Designing a minibinder against a Paenibacillus rubrerythrin

The chemical problem at this site is that greasy and charged side chains share one largely helical surface. A binder has to cover methionines, leucines and phenylalanines while also accommodating nearby acidic groups, which are costly to take out of water without a partner.

The target is rubrerythrin from an unclassified Paenibacillus, possibly just one domain of it: MYQAPSYWRSLYYMRVDFVPIWSTGFAKAVQLIKEAVQGERNDELFYNELINLAPSQEQAAIIESIRNDERAHNKMFREMYRALTGQEVTGVSS

The starting design is a 74-residue minibinder: SRSRRRRRREIFYYALQFAFSRGDLEAARLFLSSLFRSIDDPEEAEEVVREALEETDPSPSVREFVERFLARRA

The predicted pose of the binder on its target:
Amino acid sequence: MYQAPSYWRSLYYMRVDFVPIWSTGFAKAVQLIKEAVQGERNDELFYNELINLAPSQEQAAIIESIRNDERAHNKMFREMYRALTGQEVTGVSS
Amino acid sequence: SRSRRRRRREIFYYALQFAFSRGDLEAARLFLSSLFRSIDDPEEAEEVVREALEETDPSPSVREFVERFLARRA
């Protein structure tokens, strides 16, 4: 069964700007967002430990600000994931 | 950190491509707003937008929407 050239030719020749980006680029964005959300969660846990170990309240506040930025990025990427997929990111808490 | 920053740029590039190609202005507004909040250097953020515009070459209405968004930030 000859599938790939027919699929590609049909999409490509009709509308290059209408190529279903959800095939390759969309899946890539979704994958990268899930990885970013997990990485930001891991960073958040690390920063929470640093906050507890900070030698002063002033240093703890600086680290807390960095952690809060990571939380904001996590929320932002979850919103983008919903916009792309209509679903929530699973397996990662915010 | 450095790899996460590169990854964020990549996410926005592909997300913008998707929104631009579909003509999904609601998604485009979300992704554009998120991009400029996430990337410290506005010139770097605009470069990502320009690359996504060039790759998708979207409809005039999508292009006009994006240009107006960029102009409000200048």

All structures and changes in binding described here come from computation, with nothing measured at the bench. Each candidate is built on the working design, meaning the best so far, and compared with it. Replacements are always in the binder.

At the start, the binder's first helix runs from Arg4, beside target Asp43, through Ile11, Phe12 and Tyr14 to Phe18, beside target Phe26 and Leu84. Its second helix adds Phe31, Ser34 and Ser38 along the target stretch from Met76 to Leu84.

With p.Phe12Gln in the first helix, the candidate comes out far behind in the prediction. Phe12 rests against target Met76 and Met80, whose flexible, sulfur-containing side chains suit an aromatic ring. The glutamine version cannot be placed reliably on the target, so its contacts are unknown. A polar amide is probably a poor substitute on this oily patch, and Phe12 stays.

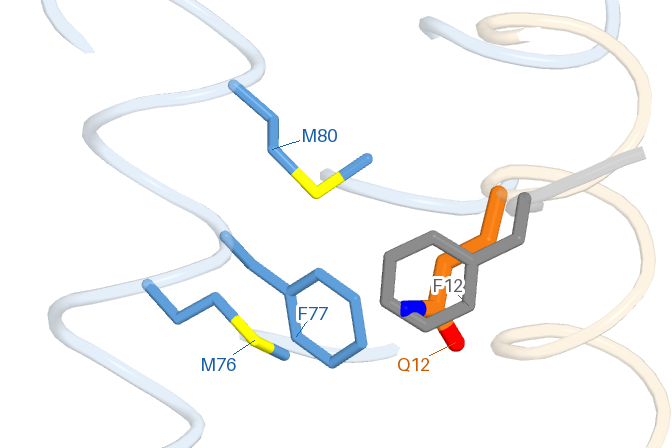
The p.Phe12Gln variant is laid onto the earlier pose by target Met76, Phe77 and Met80, with the old side chain gray, the new one orange and target residues blue. Only one of the repeated predictions is pictured each time, with dashes for its possible hydrogen bonds; only those that persist from model to model count as bonds in the text.

In the second helix, p.Phe31His puts the candidate far behind in the prediction. Phe31 lies against target Met80, Ala83 and Leu84, and with histidine no dependable binding arrangement emerges. Histidine keeps a flat ring, but it is smaller and carries polar nitrogens, which suggests that this patch needs hydrophobic surface as well as shape. Phe31 is retained.

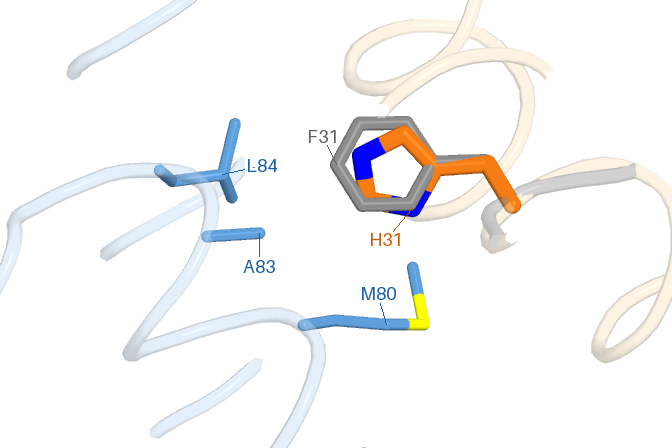
The p.Phe31His variant is laid onto the earlier pose near target Met80, Ala83 and Leu84.

Combining p.Arg4Lys and p.Ser21Glu, both in the first helix, gives a candidate that comes out ahead in the prediction. Arg4 has a salt bridge to target Asp43 and a hydrogen bond to the backbone of Gly39. Lys4 gives up that hydrogen bond but pairs with both Asp43 and Glu70, while binder Arg8 gains contact with target His73. Position 21 has no lasting contact as either serine or glutamate. The added charge pairing is a plausible explanation, but neither replacement is tested alone, so the credit cannot be divided. Both enter the working design.

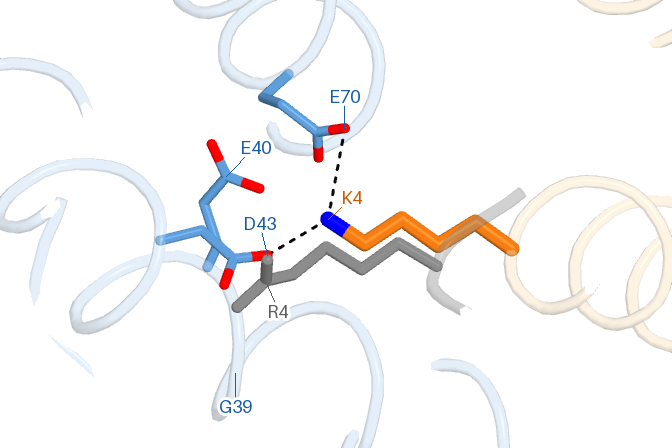
Replacement p.Arg4Lys is shown with target Gly39, Glu40, Asp43 and Glu70.

The prediction for p.Tyr14Trp is about level with the working design. Tyr14 covers target Gly25, Lys28, Ala29 and Leu32, where the small glycine and alanine leave room for a ring. Tryptophan keeps Gly25, Lys28 and Ala29 but trades Leu32 for Thr24 as the binder shifts. Either aromatic seems to serve, and tyrosine remains.

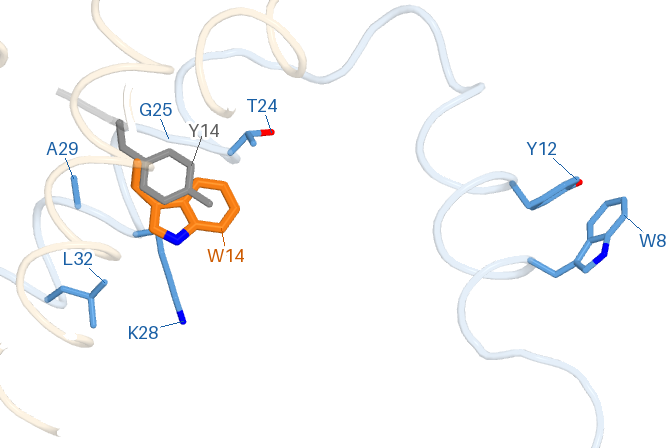
Replacement p.Tyr14Trp is shown near target Thr24, Gly25, Lys28, Ala29 and Leu32.

In the third helix, p.Glu55Gln makes no appreciable difference to the prediction. Glu55 only grazes target Gln3, and glutamine has no persistent partner. The charge apparently matters little at this fringe, so the working design is unchanged.

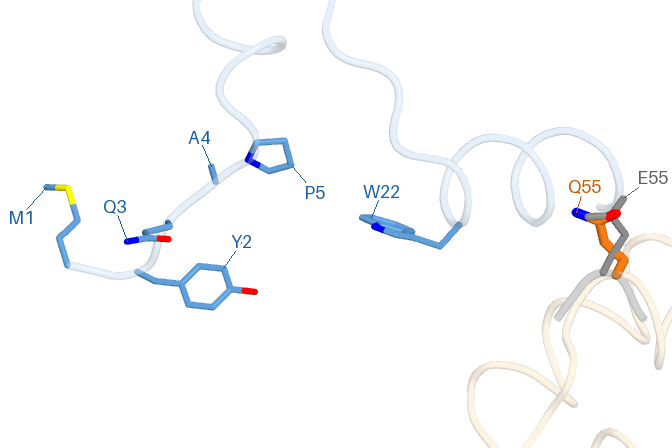
Replacement p.Glu55Gln is shown with the target's N-terminal residues, including Gln3.

The candidate carrying p.Tyr14Asp comes out behind in the prediction. Aspartate still touches target Lys28 and Ala29 and forms a salt bridge with Lys28, but it loses Gly25 and Leu32. The binder moves, its Lys4 gaining a salt bridge to target Glu40 and its Arg7 leaving Ala36. Since tryptophan also loses Leu32 without penalty, the likelier problem is exchanging a broad ring for a small charged group. The new salt bridges do not compensate, and Tyr14 is kept.

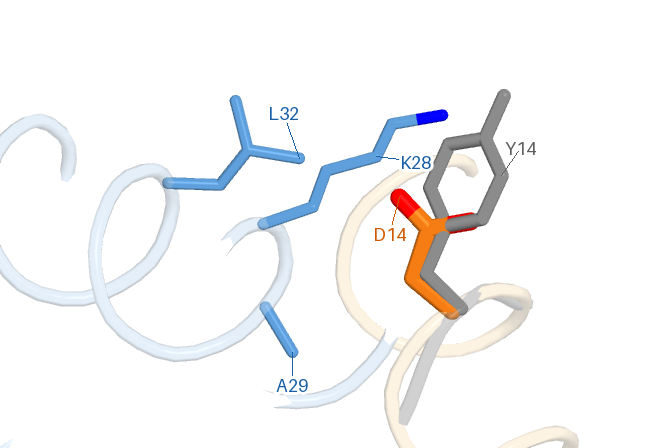
For p.Tyr14Asp, the old binder is laid onto the new pose beside target Lys28, Ala29 and Leu32.

With p.Lys4His, the candidate falls behind in the prediction. In a shifted pose, histidine still reaches target Asp43 and Glu70, but through hydrogen bonds in place of lysine's salt bridges. Histidine is mostly uncharged at neutral pH, so the inference is that this acidic cluster prefers a full positive charge. Lys4 stays.

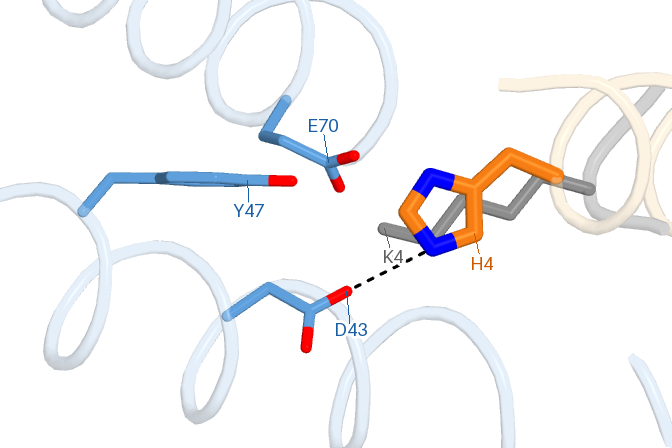
Replacement p.Lys4His is shown with target Asp43, Tyr47 and Glu70.

Introducing p.Tyr13Trp leaves the prediction roughly where it was. Neither ring at this first-helix position holds a contact with the target. The binder does move, and its Lys4 picks up target Glu40, but that brings no net advantage and the replacement is dropped.

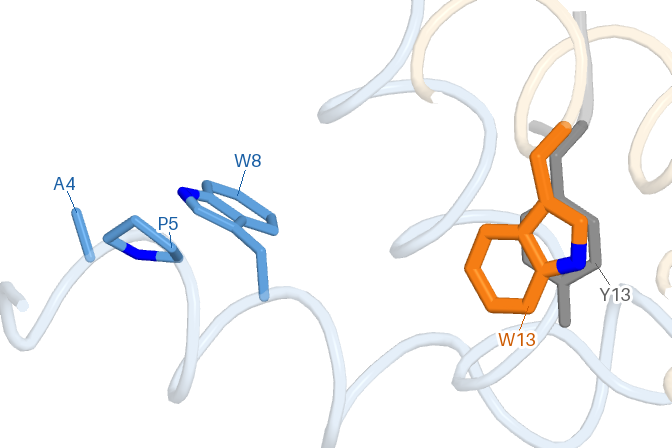
Replacement p.Tyr13Trp is shown near target Ala4, Pro5 and Trp8.

Together, p.Arg8Leu and p.Glu10Lys come out behind in the prediction. Arg8 lies against target His73 and Phe77, whereas the shorter leucine keeps only Phe77. Position 10 just brushes target Leu32 with either charge. As the pose changes, binder Lys4 exchanges its salt bridge to target Asp43 for one to Glu40. Losing arginine's reach may be the cost, but the charge reversal at position 10 could also contribute. Neither replacement is carried forward.

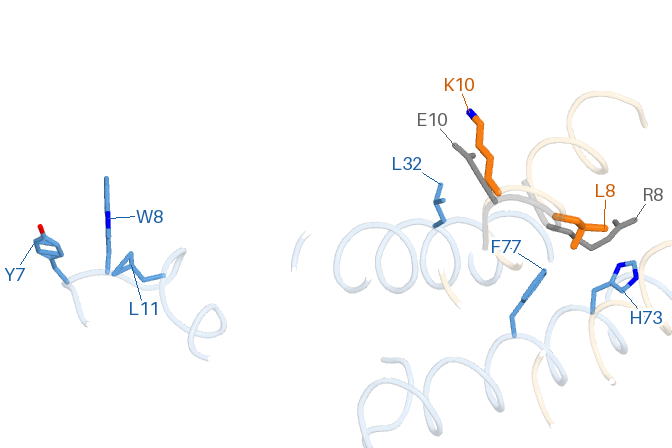
Replacements p.Arg8Leu and p.Glu10Lys are shown with target Leu32, His73 and Phe77.

The candidate with p.Phe18Thr comes out ahead in the prediction. Phe18, toward the end of the first helix, sits against target Phe26 and Leu84. Threonine keeps both contacts and adds a hydrogen bond to the Phe26 backbone. The binder also resettles, with its Arg22 now hydrogen bonding to the backbone of target Leu84. A compact side chain offering both a methyl and a hydroxyl may let this end of the helix fit better. Thr18 joins the working design.

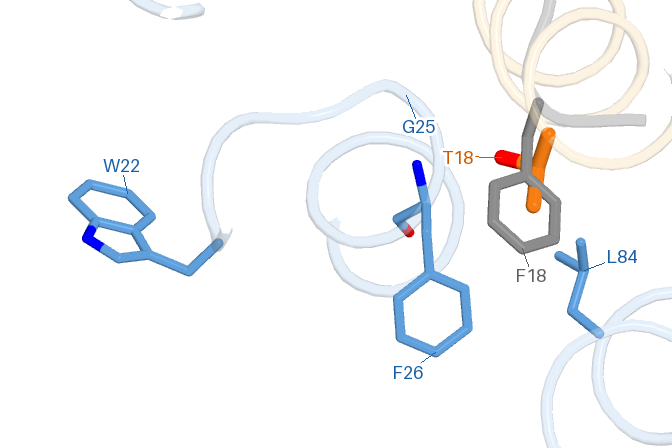
Replacement p.Phe18Thr is shown with target Trp22, Gly25, Phe26 and Leu84.

For p.Gln17Met, the prediction is essentially a tie. Both side chains only skim target Gly25 from the first helix, so methionine's extra hydrophobicity probably has little to work against. Gln17 remains.

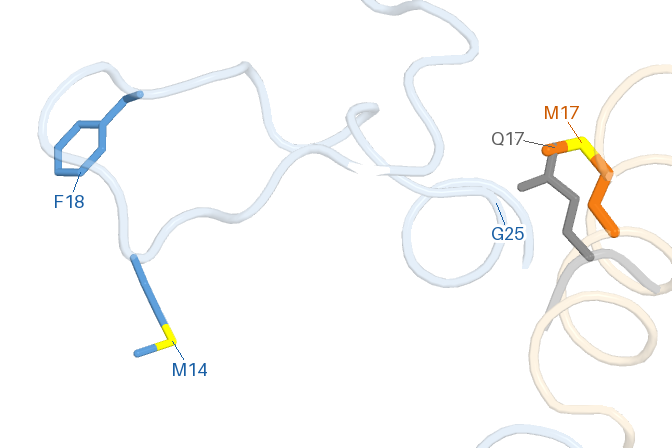
Replacement p.Gln17Met is shown near target Met14, Phe18 and Gly25.

Making p.Ile11Thr moves the candidate ahead in the prediction. Ile11 nestles among target Leu32, Ile33 and Phe77, and threonine, also beta-branched but smaller, touches the same residues. The differences appear around it as the binder shifts. Binder Arg8 leaves target Phe77 and gains a salt bridge to Glu40 and a hydrogen bond to His73. Binder Glu10 settles onto target Leu32, while Arg7 loses Ala36. No hydrogen bond appears for threonine itself, so the benefit may come from reduced bulk letting its neighbours find better partners. Thr11 is carried forward.

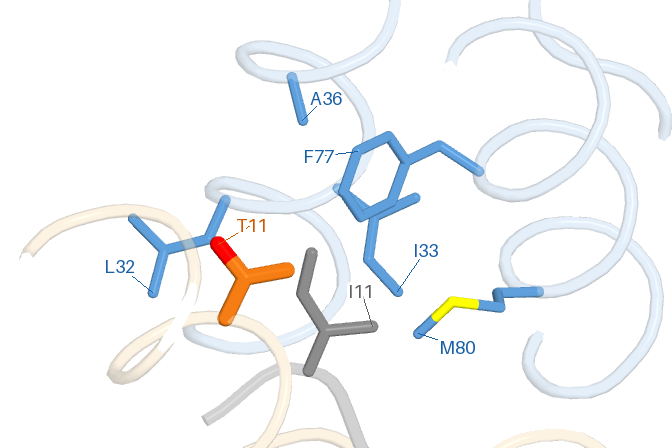
Replacement p.Ile11Thr is shown with target Leu32, Ile33, Ala36, Phe77 and Met80.

The prediction hardly moves with p.Arg9Lys. This first-helix position keeps its positive charge and has no stable target contact in either form, so the working design retains arginine.

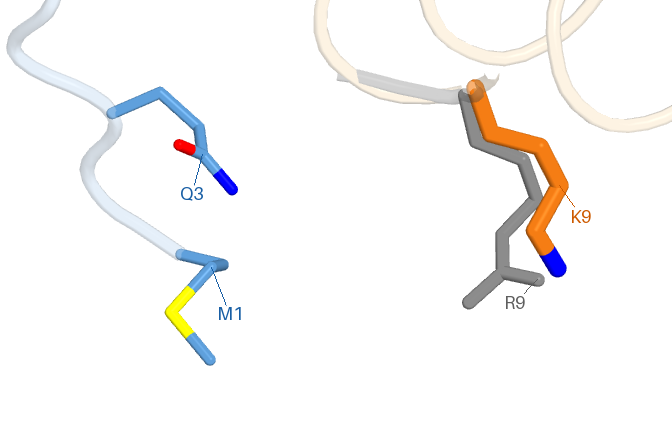
Replacement p.Arg9Lys is shown near target Met1 and Gln3.

With p.Glu55Pro, the candidate draws level in the prediction. Neither residue engages the target in the current pose. Proline can disrupt a helix, but no cost to predicted binding is evident here, and Glu55 stays.

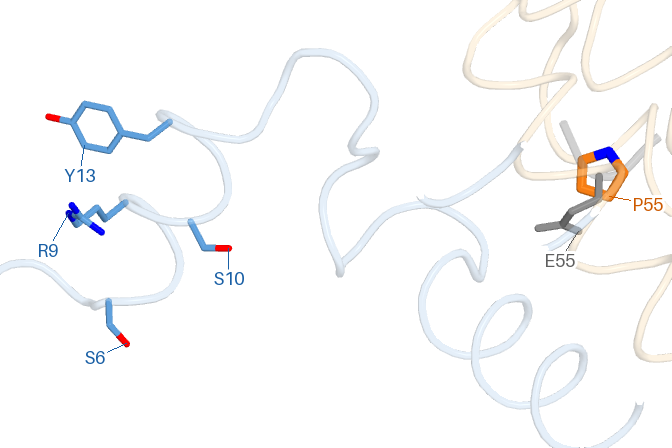
Replacement p.Glu55Pro is shown near target Ser6, Arg9, Ser10 and Tyr13.

The candidate bearing p.Gln17Arg finishes about even in the prediction. Arginine grazes target Thr24 as well as the Gly25 that glutamine skims. As with methionine, such glancing contact seems to count for little, and glutamine is kept.

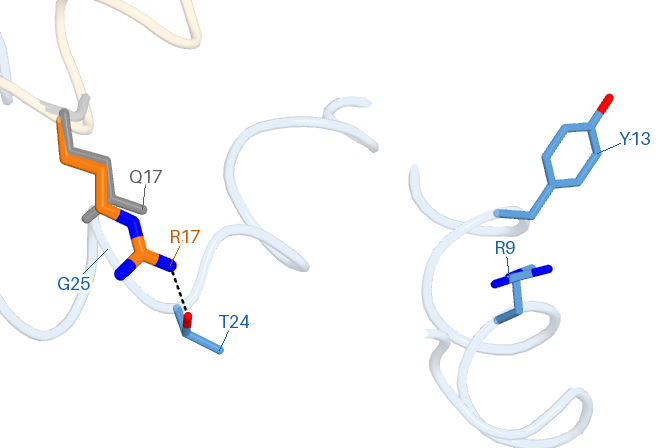
Replacement p.Gln17Arg is shown near target Arg9, Tyr13, Thr24 and Gly25.

Applying p.Glu10Ala brings no real change in the prediction. Glu10 now rests on target Leu32, which alanine scarcely reaches, so that contact appears dispensable. The working design keeps glutamate.

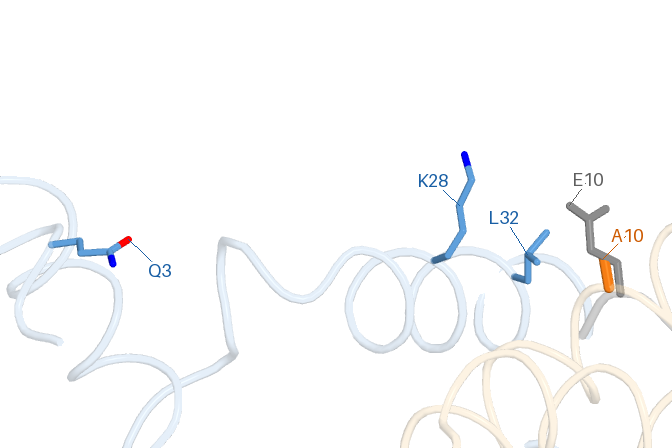
Replacement p.Glu10Ala is shown with target Gln3, Lys28 and Leu32.

The best design overall carries p.Arg4Lys, p.Ile11Thr, p.Phe18Thr and p.Ser21Glu. It comes out far ahead of the start in the prediction, with a confidently modelled interface. Its sequence is: SRSKRRRRRETFYYALQTAFERGDLEAARLFLSSLFRSIDDPEEAEEVVREALEETDPSPSVREFVERFLARRA

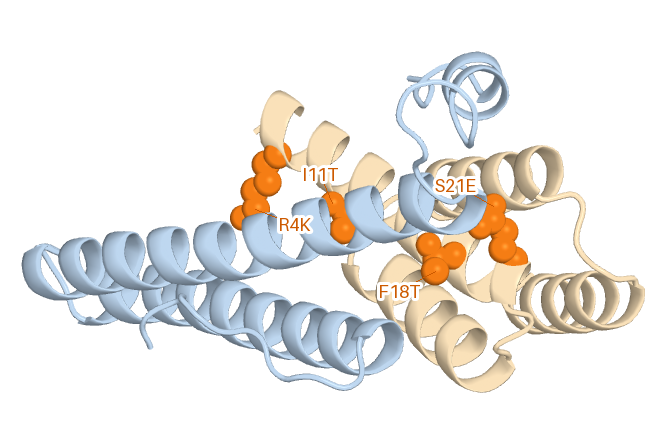
The whole final complex is shown with the target pale blue, the binder pale orange and the side chains that differ from the start as orange spheres.

For this target, the predictions favor a hydrophobic centre built on binder Phe12, against target Met76, Phe77 and Met80, and binder Phe31, against Met80, Ala83 and Leu84. Binder Leu30, Ser34 and Ser38 also touch this target helix, though they are never varied. Position 14 does best with a broad aromatic over target Lys28 and Ala29.

At the acidic end, the predictions favor long, positive side chains. Binder Lys4 ends up pairing with target Glu40, Asp43 and Glu70, and binder Arg8 with Glu40 and His73. At positions 11 and 18, compact threonine beats the larger hydrophobic originals while still touching the same target residues. The Thr18 hydrogen bond is not evident in the final model, but the one from binder Arg22 to the target Leu84 backbone persists.

The things to avoid, by these predictions, are polar substitutes for Phe12 or Phe31, a small acid at position 14 and loss of the charge at position 4. Binder positions 9, 13, 17 and 55 tolerate the replacements tried, as position 10 tolerates alanine, but none of those changes offers a predicted gain.